Researcher: The target is ketohydroxyglutarate aldolase from Pseudonocardiaceae: MPKIMVSIADGSMADVPGIVEDLRRAGLAVDDVFEALGTVTGAIATDAVGALMAVPGVKAIKWQRDDHRPVD

The starting design is a 94-residue minibinder: SMLQRILDDHLAKLLAAGTVREFRRAFKDFKRELKKVQNMKVPEKNKKYVRGLGRNLIDDLIDLNDSVKKPEIKEIIFEQANYLDSFMKNFLSQ

Predicted complex (target, then binder):
């Protein structure tokens, strides 16, 4: 499943835990929550991504890059 | 702003890092620089802008973590993301 970053709107920062639960219900397999900054990471089926944008409090969704650096 | 410079300089160090040691040193330097400003008060009118600076860096850390193969380096980057989020929680609550 593709990996994404979800940005939560500045006006919704008080409700980050509630928005995370709404994202889970919409199909996001949540990996990490950065509550103070309002960033949620996870994986989702490509055909379910549109449902995440409908969750109240979501500002933006961004695909994580999957290109590997040669630092390994 | 002083915070913006700290965050921008840190990202530049991480993008130039090639070894575990370099990533650990960059993190040590980052913590030291953040401690210099941790007690500054952020006026309410500036808090949205300051959170945006932190969010820009966290987004880049997440991208970097996803792009790196070595688990030890991924862990160091993830620790930095958590440190930044915790720092911002306290910094914006003053």
């Amino acid at each position: 499943m593709p990996k994404i970053m979800v940005s939560i709107a500045d006006g919704s920062m008080a409700d980050v835990p509630g928005i995370v639960e709404d994202l889970r219900r919409a199909g996001l397999a949540v990996d990490d929550v950065f509550e103070a900054l309002g960033t949620v990471t996870g994986a989702i089926a490509t055909d379910a991504v549109g449902a995440l944008m409908a969750v109240p409090g979501v500002k933006a969704i961004k695909w994580q890059r999957d290109d590997h650096r040669p630092v390994d | 702003s002083m915070l913006q410079r700290i965050l921008d300089d840190h990202l530049a160090k991480l993008l130039a890092a090639g070894t575990v040691r370099e990533f650990r040193r960059a993190f040590k330097d980052f913590k030291r620089e953040l401690k210099k400003v941790q007690n500054m008060k952020v006026p309410e009118k500036n808090k949205k802008y300051v959170r945006g600076l932190g969010r820009n860096l966290i987004d880049d850390l997440i991208d970097l973590n996803d792009s790196v193969k070595k688990p030890e380096i991924k862990e160091i980057i993830f620790e930095q993301a958590n440190y930044l989020d915790s720092f911002m929680k306290n910094f914006l609550s003053q």

How does it sit on the target?

Modeller: All the structures and effects here are model predictions, untested by experiment. The binder's third and fourth helices cover a hydrophobic patch around target M5, F34 and L37. Nearby, binder R51 and R55 form salt bridges with target D10, and binder D85 hydrogen-bonds to the target backbone. The first helix and adjacent loop reach target R69.

Researcher: Binder D66, in the third helix, forms a salt bridge with target K3. What does D66→G do?

Modeller: It is predicted to strengthen binding and becomes the running best. Glycine gives up the salt bridge and only grazes target D67. However, binder D63 now contacts target R65 and hydrogen-bonds to its backbone, while binder R51 bonds to the backbone of target A36. Removing the side chain may let the helix settle more closely.

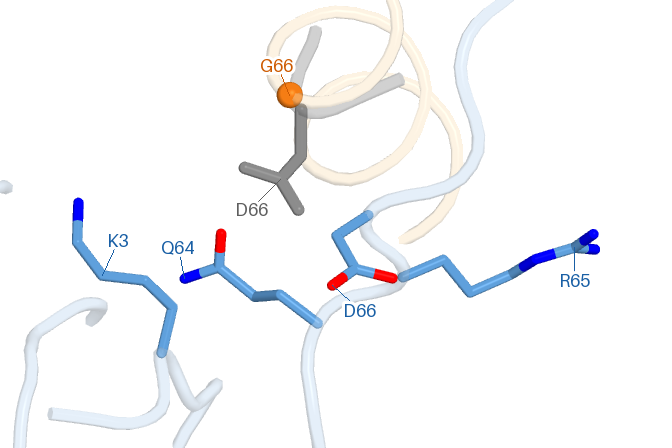
D66→G with target K3, Q64, R65 and D66, showing the old side chain in gray, the new residue in orange and target residues in blue. In every panel, a dashed line is a polar contact in that particular model; the text counts only contacts that most of the models share.

Researcher: In the fourth helix, binder D85 rests against target F34 and A36 and hydrogen-bonds to the backbone of E35, A36 and L37. How does D85→I fare?

Modeller: It is predicted to bind far worse. No reliable placement emerges for this candidate, so its contacts are unknown. Isoleucine's side chain cannot accept hydrogen bonds, which suggests that a polar anchor has been lost.

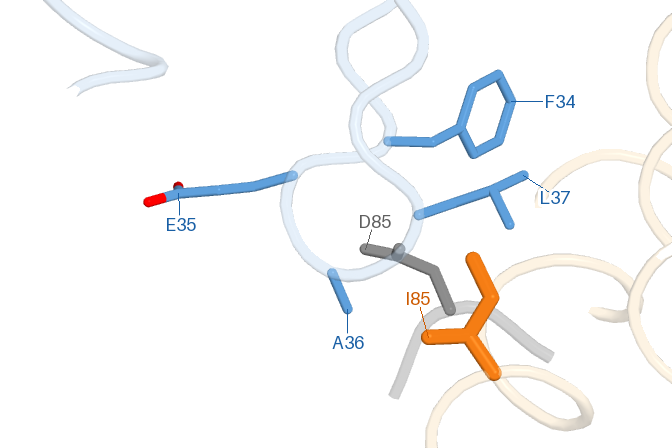
D85→I with target F34, E35, A36 and L37.

Researcher: Binder S67 ends the third helix, its backbone hydrogen-bonded to that of target R69. What about S67→K?

Modeller: The calculation disfavors it. The lysine lies against target R65, D67 and R69, with its positive charge close to that of R65. Repulsion probably outweighs the added contact, and serine stays.

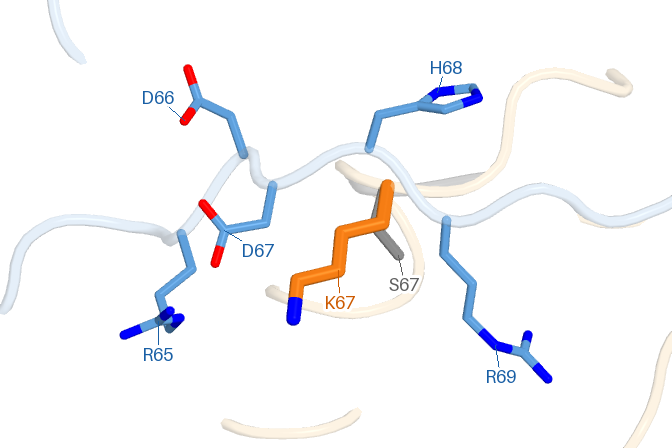
S67→K with the target segment from R65 to R69.

Researcher: Binder F23, in the second helix, only brushes target R69. Does F23→V matter?

Modeller: Predicted binding is about the same. Valine makes no lasting target contact, binder I58 loses touch with target T39, and binder S67 loses its hydrogen bond to target R69. The ring seems to contribute little to the interface, and the running best stands.

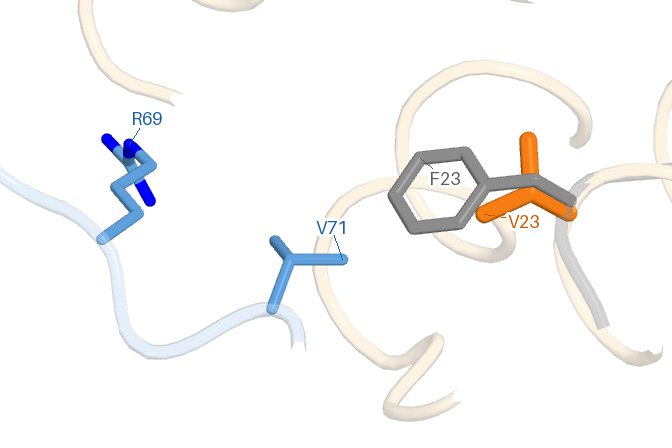
F23→V with target R69 and V71.

Researcher: And F23→E, putting an acid in place of that ring near target R69?

Modeller: That is computed to be roughly neutral and is not kept. Glutamate finds no stable partner on the target. The binder's S67 hydrogen bond goes again, as does the packing of binder R55 against target L37 and binder V68 against target V71. An opposite charge in the neighborhood does not guarantee a salt bridge.

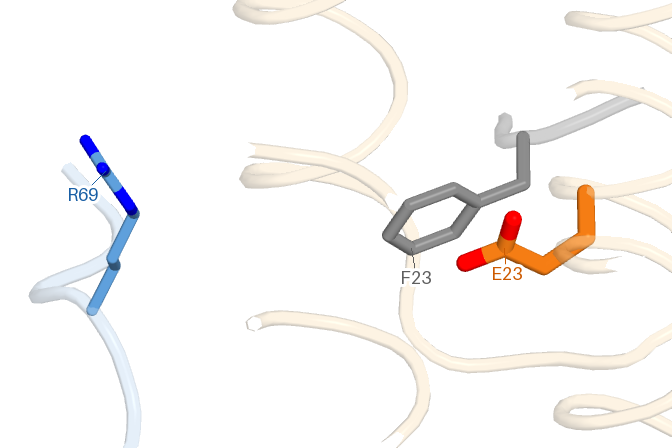
F23→E with target R69.

Researcher: Binder L14, in the first helix, hydrogen-bonds through its backbone to target R69, while binder N39, in a loop, has no regular target contact. What happens with L14→A and N39→H together?

Modeller: Modelled binding hardly changes, and neither is carried forward. Neither new residue holds a target contact. Binder R55 trades its packing against target L37 for S7, and binder F78 picks up target F34. The bond from position 14 looks dispensable, though these shifts could mask a cost.

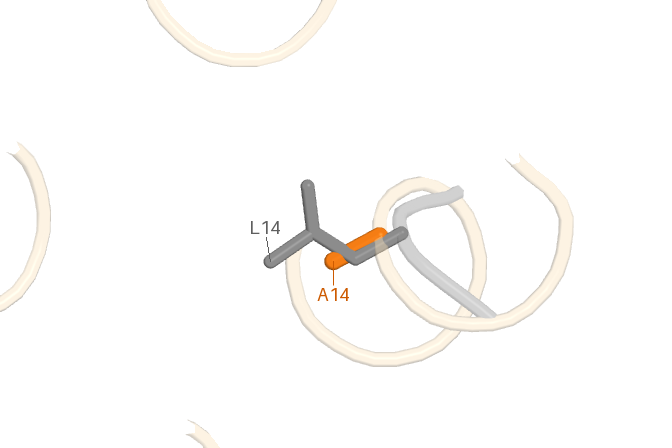
L14→A, with no target residue near enough to show.

Researcher: Binder I58, in the third helix, sits against target F34, L37 and T39. What does I58→L give?

Modeller: This candidate is predicted to bind better and becomes the running best. Leucine touches the same residues. Binder R55 gains contact with target S7 but loses its D10 salt bridge and L37 packing, and binder I62 leaves target F34. Those changes do not readily explain the gain. Leucine branches farther from the backbone and generally suits helices better, so it may fit more comfortably.

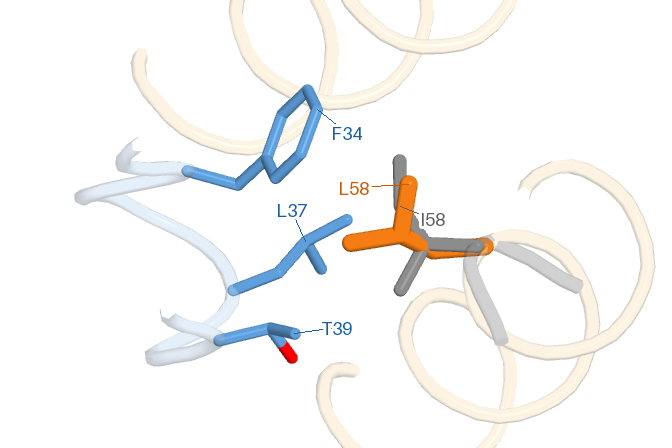
I58→L with target F34, L37 and T39.

Researcher: On that helix, binder R51 pairs with target D10, touches M13 and L37, and bonds to the A36 backbone. Binder R55 touches target S7 and bonds to the I8 and L37 backbones, close to the positive K59. What about R51→T with R55→N?

Modeller: The pair is predicted to weaken binding greatly. Threonine scarcely reaches target L37, and asparagine keeps only the bond to its backbone, although binder I62 regains target F34. The shorter, neutral side chains probably cannot span this polar region or complement target D10. Since both change together, the cost cannot be assigned to either.

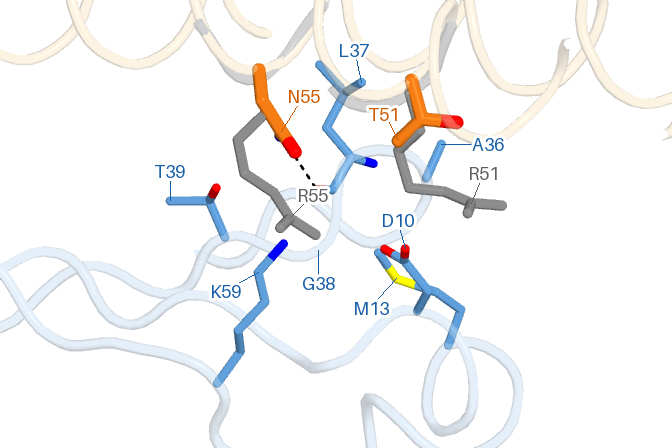
R51→T and R55→N with target residues including D10, M13, A36, L37 and K59.

Researcher: Binder M88, in the fourth helix, leans on target L37. How does M88→F compare?

Modeller: The calculation puts it about level with the running best, so methionine stays. Phenylalanine also meets target L37, suggesting that either hydrophobic side chain can cover this spot.

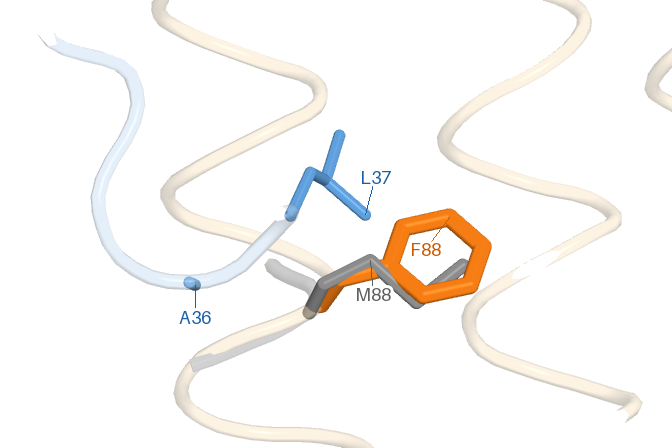
M88→F with target A36 and L37.

Researcher: Binder K48 in the third helix touches target D10, and binder F78 in the fourth touches target D32. What do K48→A and F78→K do together?

Modeller: They leave predicted binding much as it is and are not adopted. Both contacts persist, and the new lysine adds a salt bridge with target D32. Binder G18 gains a backbone hydrogen bond with target D72, and binder V68 and I73 meet target V71. The salt bridge may only repay the cost of shedding water, or the substitutions may offset each other.

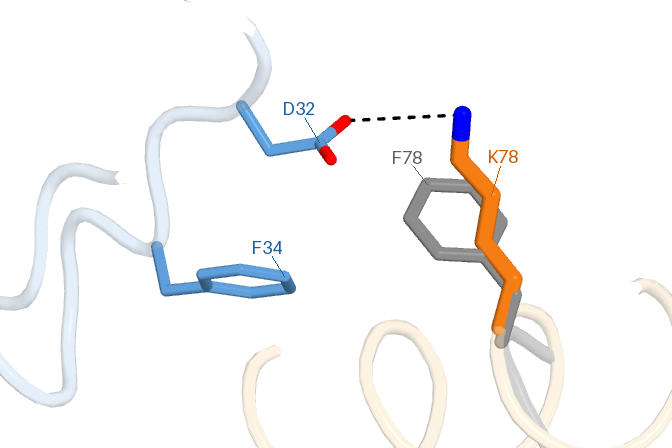
F78→K with target D32 and F34.

Researcher: Back at binder D85, with its packing and its hydrogen bonds to the target backbone from E35 to L37, what does D85→M do?

Modeller: It is computed to be strongly unfavorable. Methionine still lies against target F34 and A36, but the backbone bonds vanish, as does the one from binder R51 to target A36. Together with the isoleucine result, this suggests that packing cannot replace a carboxylate accepting hydrogen bonds from this short target helix.

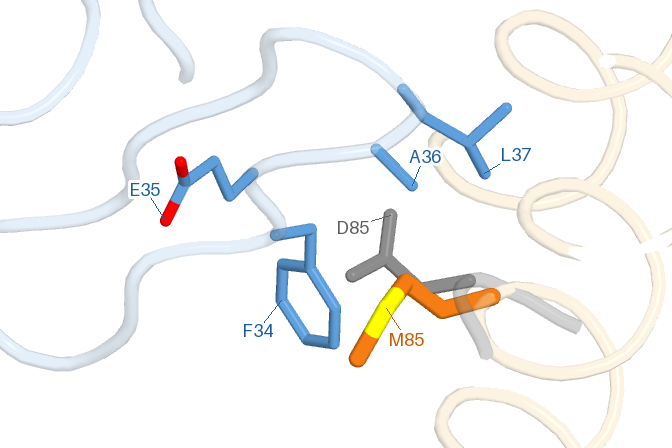
D85→M with target F34, E35, A36 and L37.

Researcher: Binder E44, early in the third helix, has no consistent contact with the target. What about E44→K?

Modeller: No appreciable change in binding is predicted, and glutamate stays. Lysine does not engage the target either, so the position is probably too remote for its charge to matter.

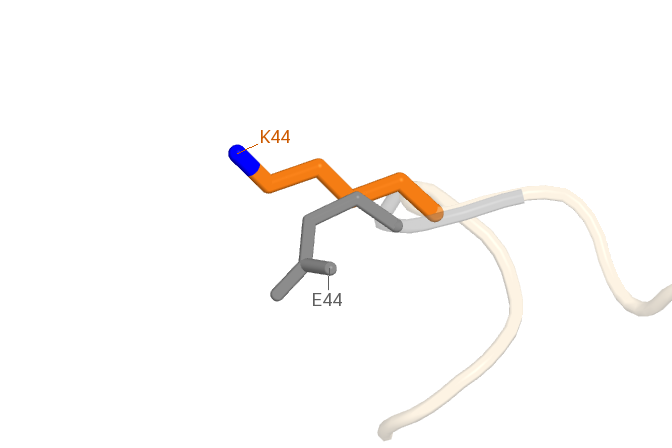
E44→K, with no target residue close enough to appear.

Researcher: Binder L84, in the fourth helix, contacts target L37. How does L84→Y fare?

Modeller: It is predicted to bind worse. Tyrosine still contacts target L37, and binder I62 regains target F34, but binder R51 loses its bond to the backbone of target A36. The larger, more polar ring may disturb the arrangement around target L37.

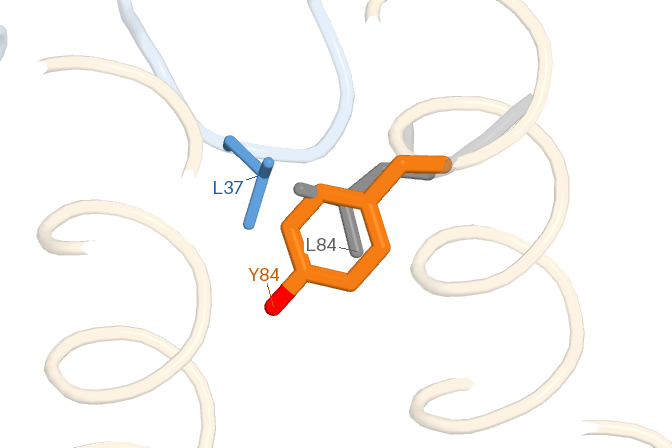
L84→Y with target L37.

Researcher: In the third helix, binder K48 touches target D10 and binder D59 lies against target M5. What happens with K48→V and D59→F?

Modeller: The pair is favored by the calculation, and both enter the running best. Each new residue keeps the same partner, while binder V68 gains contact with target V71 and binder K70 bonds to the backbone of target D72. Phenylalanine plausibly suits the nonpolar methionine better than aspartate does, but no candidate isolates either substitution.

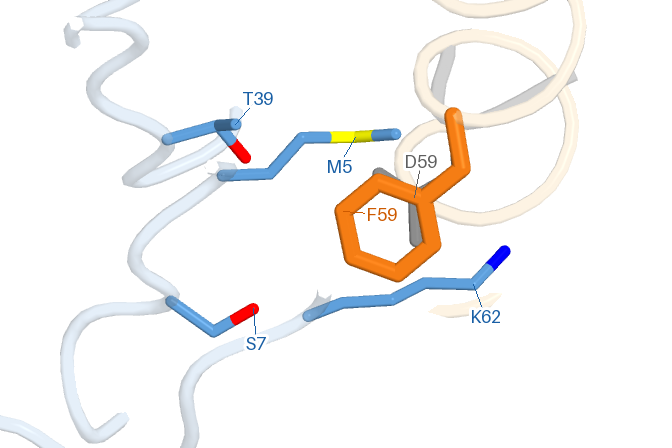
D59→F with target M5, S7, T39 and K62.

Researcher: Binder R55 still touches target S7 and bonds to the I8 and L37 backbones. Binder K70, in a loop, rests on target D72 and bonds to its backbone. What about R55→K with K70→N?

Modeller: Computed binding is essentially unchanged, so the running best stands. The new lysine hydrogen-bonds to target S7 and the I8 backbone and lies along L37 and G38, while asparagine loses hold of the target. A long, positive lysine apparently can stand in for arginine here, and the contact with target D72 seems to add little.

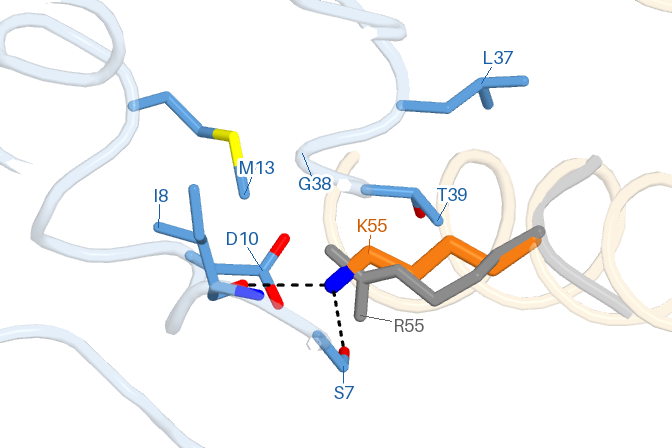
R55→K with target residues including S7, I8, L37 and G38.

Researcher: Binder A81, in the fourth helix, sits against target F34. What does A81→F do?

Modeller: It is predicted to weaken binding sharply. The binder shifts position, and the new ring has no stable target contact. Binder I62 loses target T41, binder V68 loses target V71, and the salt bridge from binder D63 to target K62 breaks. There is probably no room for a ring where alanine fits.

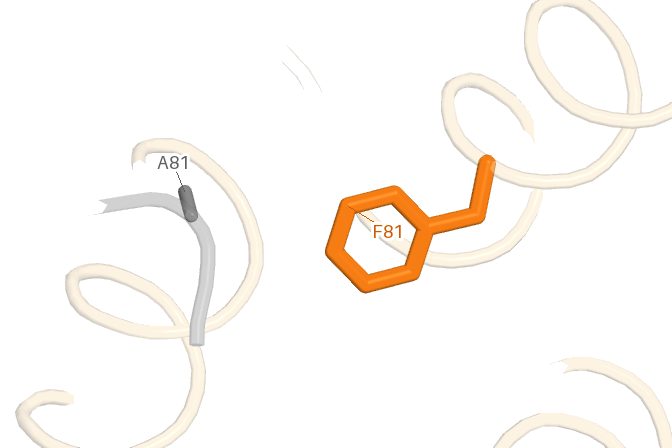
A81→F, with the old binder overlaid on the new pose and no target residue near enough to show.

Researcher: Which design is best overall?

Modeller: The one carrying K48→V, I58→L, D59→F and D66→G. It is predicted to bind far better than the start, and its interface is modelled with confidence.

Its sequence is: SMLQRILDDHLAKLLAAGTVREFRRAFKDFKRELKKVQNMKVPEKNKVYVRGLGRNLLFDLIDLNGSVKKPEIKEIIFEQANYLDSFMKNFLSQ

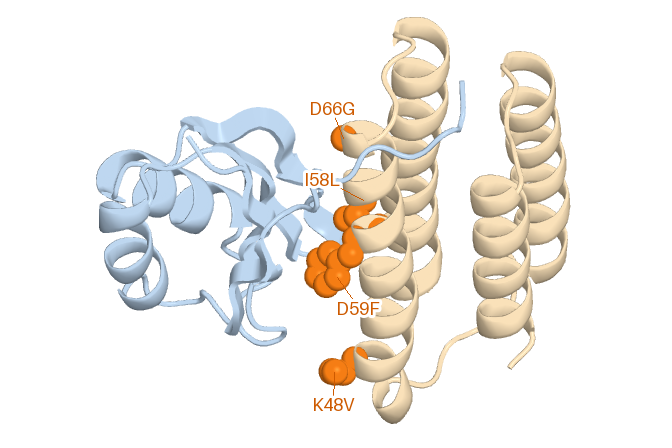
The whole final complex, with the target in pale blue, the binder in pale orange and side chains that differ from the start as orange spheres.

Researcher: What does this target want from a binder?

Modeller: The predictions favor a closely fitted nonpolar surface over target F34 and L37. On the binder, that means leucine over isoleucine at 58, a small residue at 81, leucine over tyrosine at 84, and methionine or phenylalanine at 88. They also favor glycine at binder position 66 and, as a pair, valine at 48 by target D10 with phenylalanine at 59 against target M5.

Among polar contacts, they favor aspartate at binder position 85 to meet the target backbone from E35 to L37. They also favor long, positive side chains at binder positions 51 and 55, near target D10 and I8, with lysine apparently tolerated at 55. The substitutions at binder positions 14, 23, 39, 44, 70 and 78 make little computed difference, though several appear only in pairs.

What the predictions advise against in the binder is a hydrophobic replacement at 85, shortening both arginines to neutral residues, a bulky ring at 81 or 84, and a positive charge at 67 beside target R65.